# Design review: a minibinder against a Bacillota MBL fold metallo-hydrolase

The target was a metallo-hydrolase of the metallo-β-lactamase (MBL) fold from Bacillota, and the sequence used may be a single domain of it.

Target sequence: MGLTKLTDNICFLPHEPERDRPMLAYVQGEKYSLAIDAGYSASHVKDFYEALIANNFGEPDFTVITHWHYDHTFGLHAVKGVSIAHKKTNLFLKEQQDKARDKTYIDLLKKDDIHFAKEYAQRNELNIVMSDLEFVGDITLNSIGHLDSTAEQN

The site combined largely hydrophobic strands with loops carrying histidines and aspartates, plus a few helical residues. Every structure and binding outcome here came from prediction, and nothing was measured.

Starting binder, 76 residues: SEKLITKEEFKETVEKSGSKYAKYFLNELEKHGDDKISLLDFIAIIFNVADDIMEDGHPDDEFIEVILPILALFVN

Predicted starting complex, target first:
């Protein structure tokens, strides 16, 4: 599946309904580039980034996570640049991260969702993380101390 | 970038989209007190719209499809 360009500066990797992979979108601004959502897995992000590079775009500087659904968030650990999500999204992801420590929970997800099972077969490892920056009316750093010491915000 | 757009530009773009999610964006836009909208303001609107949609159902590709032409206003 190739990249679809809406303008010279706006493109997306189309959804893949046979895989239940949502669209991943990209906007090239004058100084920065921004992606919308982190996708289903590291493999999804890799396909997205390869499509961007093949079309003479760069890896996104920022990635905005619109909501918690795992086909939009479970690729987050593979995203480059700085990720941004609302506190509510990160709270849900933290709950999922905690649950995923139990292999039984992962097995249930695979049993309940054939597309999840296919996406997370041998080549993707589930690694649920929260965003780098967290929005609650202001942007806050959500990462551990090392990132906080190098961040330009708050 | 630091480009600002107006509520009118935002509204016109959302209405032109024809999306089933247009009402969500217009409702959140109405709550914004300033006539000028920054990219950070728009990111906040995106989060509020997603939250509103999830009270009624689940976002689909039409949600992202509304976001893109609005983002175009900031980069063009």
């Amino acid at each position: 599946m190739g990249l679809t360009k809406l303008t010279d500066n706006i493109c997306f990797l189309p959804h893949e309904p046979e895989r239940d992979r949502p669209m991943l979108a990209y906007v090239q601004g004058e100084k920065y580039s921004l992606a919308i959502d982190a996708g289903y897995s590291a493999s999804h992000v890799k396909d997205f980034y390869e499509a961007l590079i093949a079309n003479n775009f760069g890896e996104p500087d920022f990635t905005v996570i619109t909501h918690w659904h795992y086909d939009h968030t479970f690729g987050l650990h593979a995203v480059k640049g700085v990720s941004i999500a609302h506190k509510k999204t990160n709270l849900f992801l933290k709950e999922q991260q905690d649950k995923a420590r139990d292999k039984t929970y992962i097995d249930l997800l695979k049993k309940d969702d054939i597309h999840f099972a296919k996406e997370y077969a041998q080549r993707n490892e589930l690694n649920i993380v929260m965003s780098d920056l967290e929005f609650v009316g202001d942007i806050t750093l959500n990462s551990i101390g090392h990132l906080d010491s190098t961040a330009e915000q708050n | 970038s630091e480009k600002l757009i107006t509520k009118e530009e935002f509204k016109e773009t959302v209405e032109k989209s024809g999306s089933k999610y247009a009402k969500y964006f217009l409702n959140e836009l109405e709550k914004h007190g300033d006539d000028k909208i920054s990219l950070l303001d728009f990111i906040a609107i995106i989060f509020n719209v997603a939250d509103d949609i999830m009270e009624d159902g689940h976002p689909d590709d039409e949600f992202i499809e509304v976001i893109l032409p609005i983002l175009a206003l900031f980069v063009n």

The binder's helix 3 lay against the target from Ile139 and Phe135 to Trp68. The following loop met target His67 and His69, and helix 4 crossed the strands. Each candidate was made from the baseline, meaning the best design at that point, and compared with it. All substitutions refer to the binder.

## The helices over the target's strands

The first candidate combined p.Glu65Leu and p.Leu71Met in helix 4, where Glu65 had only grazed target Met23 and Leu71 had rested on target Val27 and Ile36. It outperformed the starting design in silico, and both substitutions were carried forward. Leu65 lay against target Phe12 and Met23, while Met71 kept Val27 and exchanged Ile36 for Leu34. Leucine probably suited that nonpolar patch better than a carboxylate did. However, the pose also shifted, bringing binder Phe47 against target Trp68 and Lys88, and neither substitution was tested alone.

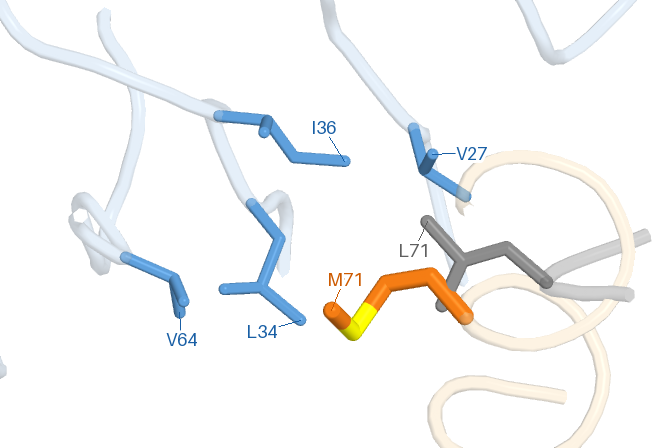
Position 71 in p.Leu71Met, with the old side chain gray, the new one orange, and target Val27, Leu34, Ile36 and Val64 blue. Dashes in these pictures mark polar contacts in a single prediction; the text goes by what most predictions agree on, which may be fewer bonds.

Next came p.Ile43Trp in helix 3 and p.Ile67Tyr in helix 4. Ile43 had contacted target Val64 and Phe135, and Ile67 had met target Ile36. Predicted binding was greatly reduced. Both rings kept those partners, with Trp43 adding target Leu34 and Ile84 and Tyr67 adding target Thr66, but binder Phe47 lost target Trp68. One or both rings may have been too bulky for the helices to settle, despite touching more of the target.

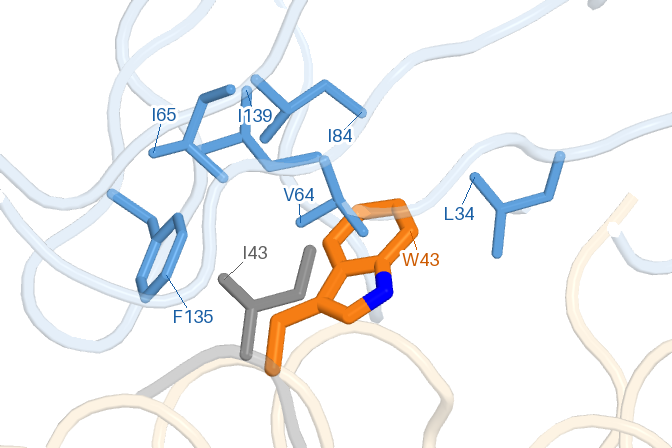
The p.Ile43Trp substitution among target Leu34, Val64, Ile84 and Phe135.

## The rim of the interface

Another candidate paired p.Lys3Trp, near the N-terminus, with p.Ala44Ser in helix 3. Lys3 had no lasting partner, and Ala44 had touched target Phe135. The pair ranked higher and joined the baseline. Trp3 reached target Tyr32 and Phe62, while Ser44 kept Phe135 and hydrogen-bonded to the backbone of target Gly137. Either the added aromatic surface or the hydrogen bond could have contributed, although these particular contacts did not hold firm in later models.

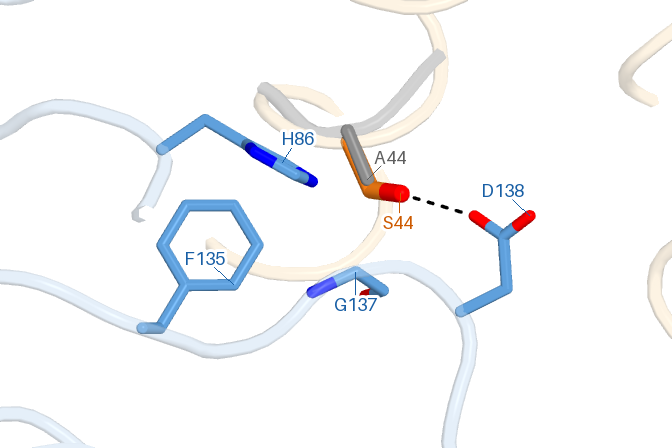
The p.Ala44Ser substitution beside target Phe135, Gly137 and Asp138.

In helix 4, p.Pro69Glu replaced a proline that had brushed target Ile10. Predicted binding improved, and the substitution was kept. Glu69 found no steady partner, so the benefit was probably indirect: proline lacks the amide hydrogen that a helix uses, and its removal may have steadied helix 4. Elsewhere, binder Asp51 regained a salt bridge to target Lys88, binder Leu68 met target Leu6, and binder Trp3 moved to target Gly29.

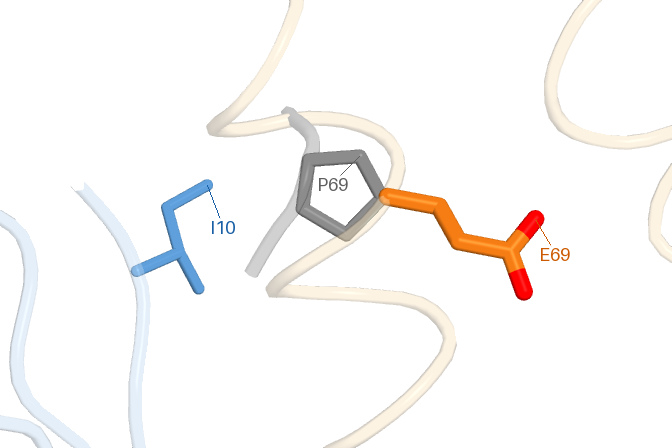
The p.Pro69Glu substitution near target Ile10.

## Around target Met23, Ile139 and His67

Binder Ile64, in helix 4, had leaned on target Met23. With p.Ile64Leu, predicted binding was essentially unchanged, and the baseline stayed. Leucine retained Met23 and also reached target Ile36, suggesting that this spot accepted either branching pattern in an aliphatic side chain.

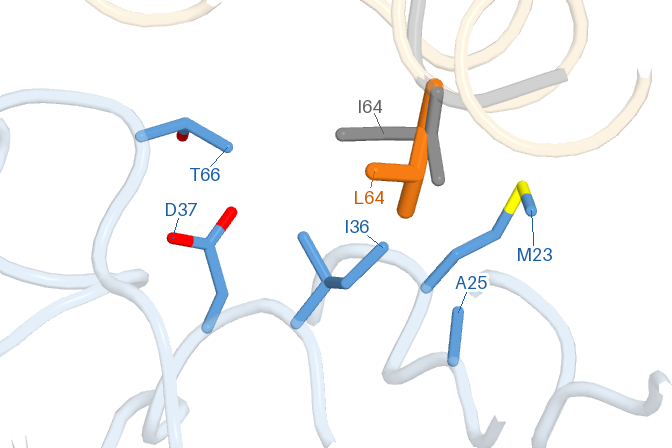
The p.Ile64Leu substitution with target Met23, Ala25 and Ile36.

The substitutions p.Leu40Ala and p.Pro59Ile altered a helix 3 contact with target Ile139 and a loop contact with target His67, respectively. This candidate underperformed badly in silico. Ala40 touched target Ile139 and Thr140, and Ile59 still met His67, but binder His58 lost target His69. Proline restricts the backbone, so its removal may have loosened the loop, though a cost from the smaller residue at 40 could not be excluded.

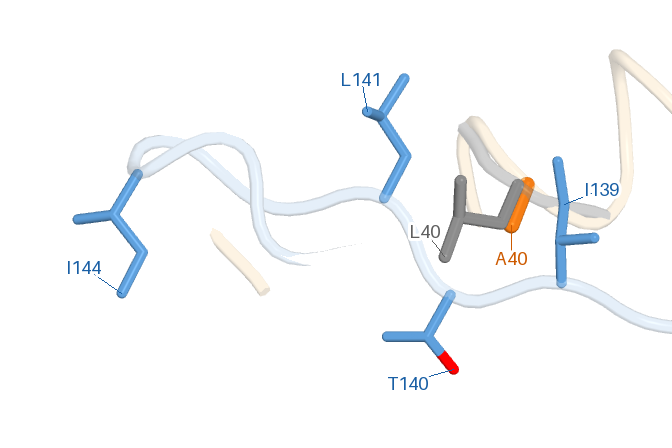
The p.Leu40Ala substitution facing target Ile139, Thr140, Leu141 and Ile144.

A further pairing, p.Leu40Phe with p.Ile64Val, changed the residues that had met target Ile139 and Met23. It was predicted to be harmless but no improvement, and was not retained. Each new side chain kept its predecessor's partner, while target Leu34 passed from binder Met71 to binder Leu39. Both positions seemed to allow some variation in hydrophobic size.

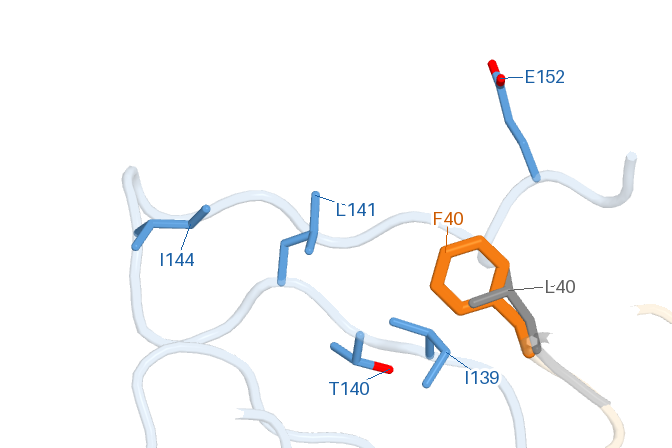
The p.Leu40Phe substitution near target Ile139, Leu141 and Ile144.

The same contacts with target Ile139 and Met23 were involved when p.Leu40Phe came with p.Ile64Lys. This combination ranked far lower than the baseline. Phe40 added target Ile144, and Lys64 formed a hydrogen bond to the backbone of target Met23 and a salt bridge with target Asp37. Only position 64 differed from the preceding candidate, which pointed to the lysine. Its polar bonds probably failed to repay the cost of stripping water from a charge in mostly nonpolar surroundings.

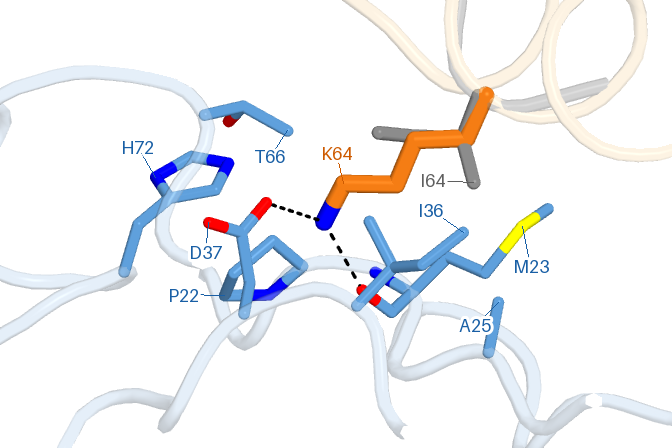
The p.Ile64Lys substitution among target Met23, Ile36 and Asp37.

With p.Leu40Asp and p.Pro59Asp, carboxylates replaced the side chains that had rested on target Ile139 and His67. Predicted binding was sharply reduced. Asp40 shifted to target Leu141 and Asp59 hydrogen-bonded to target His69, while binder His58 lost His69 and binder Asp61 lost target His15. Both replacements of Pro59 thus coincided with loss of the His58 contact, consistent with proline shaping the loop, although both also came with a change at 40.

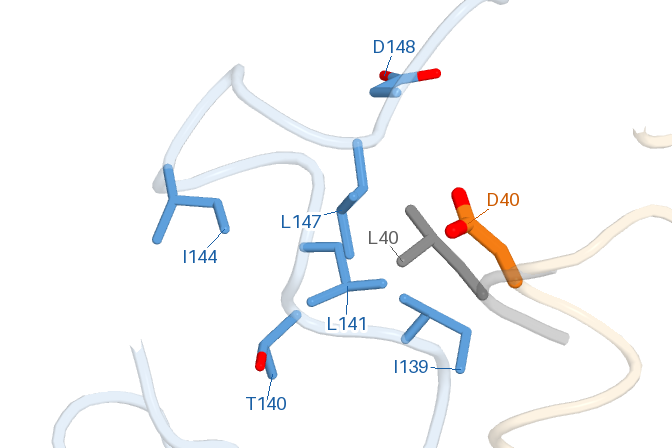
The p.Leu40Asp substitution beside target Ile139, Leu141 and Ile144.

## Helix 3 along target Trp68, Lys88 and Ile139

The next candidate carried p.Phe47Met and the reversion p.Met71Leu. Phe47 had sat among target Trp68, His86, Lys88 and Phe135, and Met71 against target Val27 and Leu34. Together they were expected to hurt greatly. Met47 reached only target Thr66 and His86, and Leu71 returned to target Val27 and Ile36. A flexible chain plausibly filled the aromatic pocket less well than a ring, but the reversion may have shared the blame.

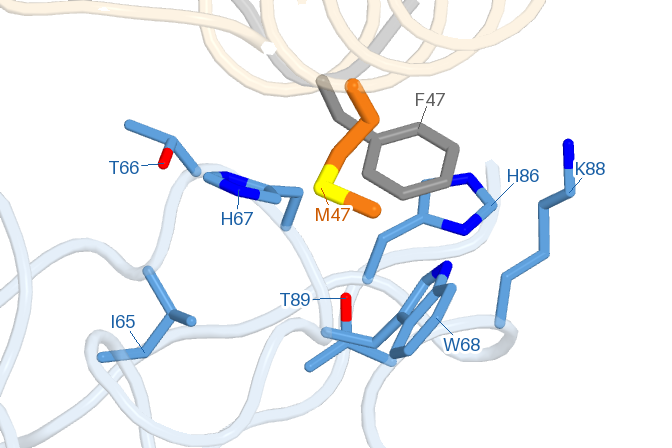
The p.Phe47Met substitution with target Thr66, Trp68, His86 and Lys88.

On its own, p.Leu40Gln put a neutral polar group where leucine had touched target Ile139. The candidate ranked about level with the baseline and was set aside. Gln40 made no persistent contact, which suggested that the leucine contributed little and strengthened the suspicion that losing Pro59 had driven the earlier declines in those pairs.

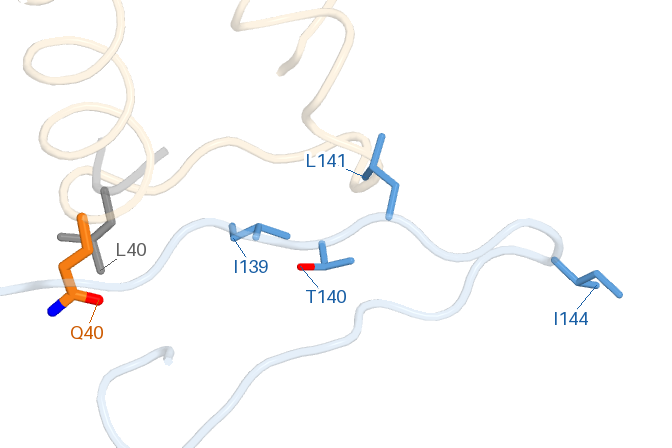
The p.Leu40Gln substitution opposite target Ile139, Thr140, Leu141 and Ile144.

One helical turn apart, p.Phe47His and p.Asp51Tyr changed the ring between target Trp68 and Phe135 and the salt bridge to target Lys88. Predicted binding was about the same, so the baseline stood. His47 kept target His86, Lys88 and Phe135. Tyr51 lay against target His67 and Trp68 and hydrogen-bonded to the Trp68 backbone and target Thr89. Histidine may have preserved enough flat surface, with tyrosine making up for what was lost.

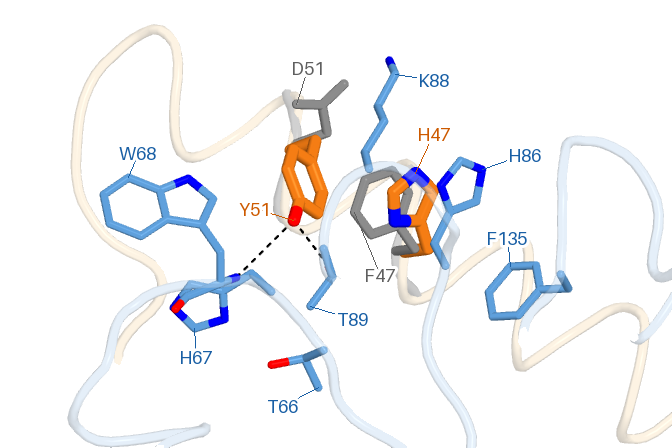
The p.Phe47His and p.Asp51Tyr substitutions among target Trp68, His86, Lys88, Thr89 and Phe135.

The same pocket residue was changed by p.Phe47Val, alongside p.Ala72Gly at a helix 4 position that had skimmed target Ile10. This candidate underperformed in silico. Val47 retained only target His86, and Gly72 remained marginal to Ile10. Valine was probably too short to span the pocket, and glycine may also have weakened the helix.

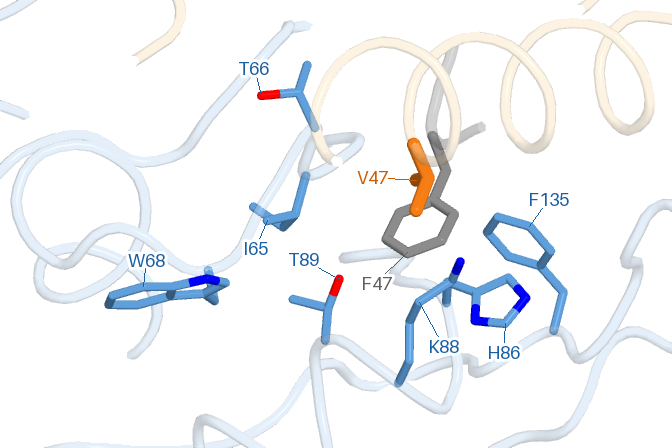
The p.Phe47Val substitution with target Trp68, His86, Lys88 and Phe135.

## The helices against the target's loops

In helix 3, p.Asp41Ile replaced a residue at the fringe of target Ile139. It came with p.Asp61Tyr in helix 4, where aspartate had touched target His15 and Met23 and hydrogen-bonded to the histidine. The pair was predicted to be harmful. Ile41 stayed peripheral, and Tyr61 kept both neighbours without the hydrogen bond. That loss was a plausible cause, as was leaving a hydrophobic residue at 41 with little to cover.

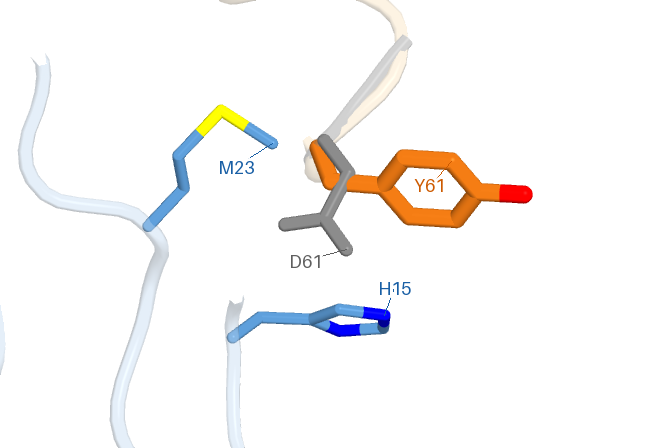
The p.Asp61Tyr substitution beside target His15 and Met23.

The binder's contacts with target Ile139 and Met23 were varied again by p.Leu40Val and p.Ile64Lys. The result ranked far lower. Val40 touched target Ile139 and Ile144, Lys64 again bonded to the target's Met23 backbone and Asp37, and binder Met71 lost target Leu34. The repeat with a different residue at 40 supported the inference that lysine was costly here.

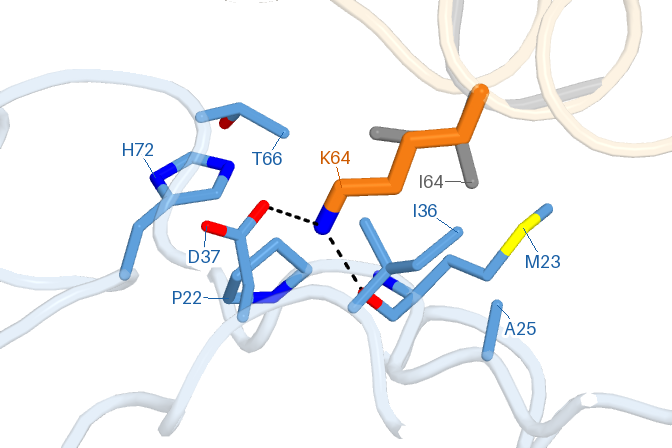
The p.Ile64Lys substitution with target Pro22, Met23, Ala25 and Asp37.

Both p.Asp41Leu and p.Ala50Lys lay in helix 3, where Asp41 had made glancing contact with target Ile139 and Ala50 with target Thr66 and His67. Predicted binding fell steeply. Leu41 only brushed target Asp138, whereas Lys50 pressed against Thr66 and His67, and binder Met54 lost His67. A long, charged chain may have crowded a space suited to alanine, though its effect was not isolated.

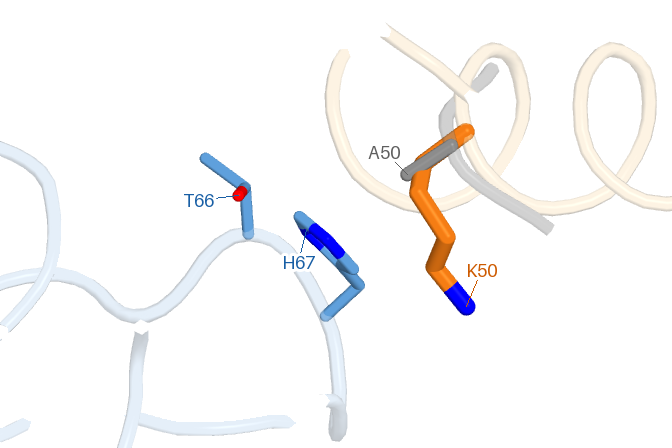
The p.Ala50Lys substitution next to target Thr66 and His67.

Also in helix 3, p.Ser44Arg was combined with p.Asp51Gln. Ser44 by then only grazed target Phe135, Gly137 and Asp138, while Asp51 held the salt bridge to target Lys88. The pair was expected neither to help nor to hurt, and was not adopted. Arg44 lay along Phe135 and Gly137, and Gln51 hydrogen-bonded to Lys88, apparently an adequate stand-in for the charge pair in this setting.

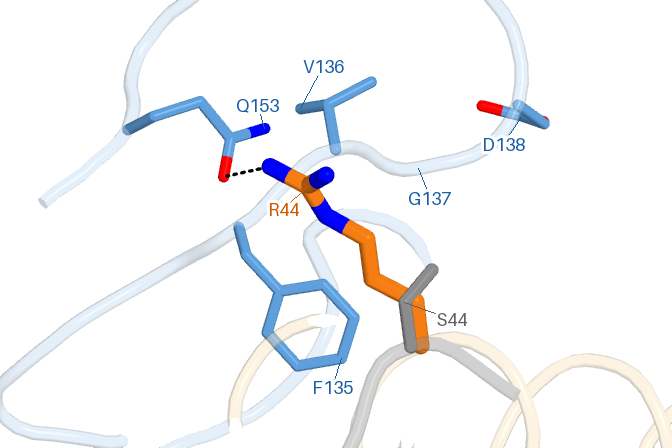
The p.Ser44Arg substitution near target Phe135, Gly137 and Asp138.

## The whole interface

The best design carried p.Lys3Trp, p.Ala44Ser, p.Glu65Leu, p.Pro69Glu and p.Leu71Met. It ranked far higher than the start, and its interface was predicted with confidence.

Final sequence: SEWLITKEEFKETVEKSGSKYAKYFLNELEKHGDDKISLLDFISIIFNVADDIMEDGHPDDEFILVILEIMALFVN

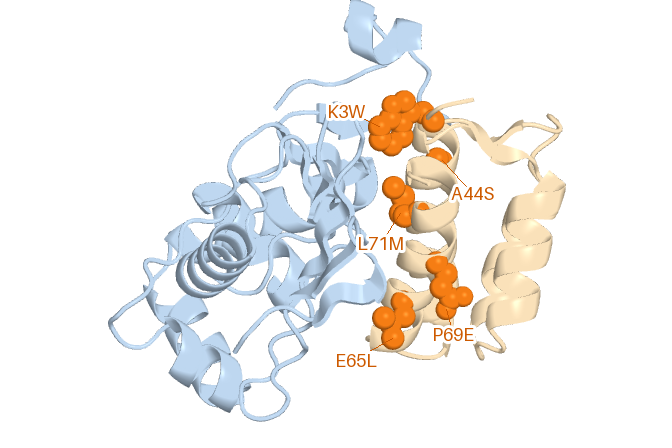
The final complex, with the target pale blue, the binder pale orange, and side chains that differ from the start as orange spheres.

The predictions favored a proline-free stretch around binder position 69 and a hydrophobic helix 4 face, with Ile64, Leu65, Leu68, Met71 and Val75 covering the target's strands and Met23. On helix 3, they favored a ring at 47 near target His86 and Phe135, a moderate aliphatic residue at 43, a small one at 50, and a side chain able to make polar bonds at 51. Binder Met54, His58, Pro59 and Asp61 engaged the target's loop histidines, while positions 40 and 44 accepted varied chemistry.

The clearest thing to avoid was lysine at binder position 64, even with its modelled salt bridge. On the less certain evidence of paired substitutions, the predictions also disfavored large aromatics at 43 and 67, loss of the ring at 47, lysine at 50, and replacement of Pro59 or Asp61.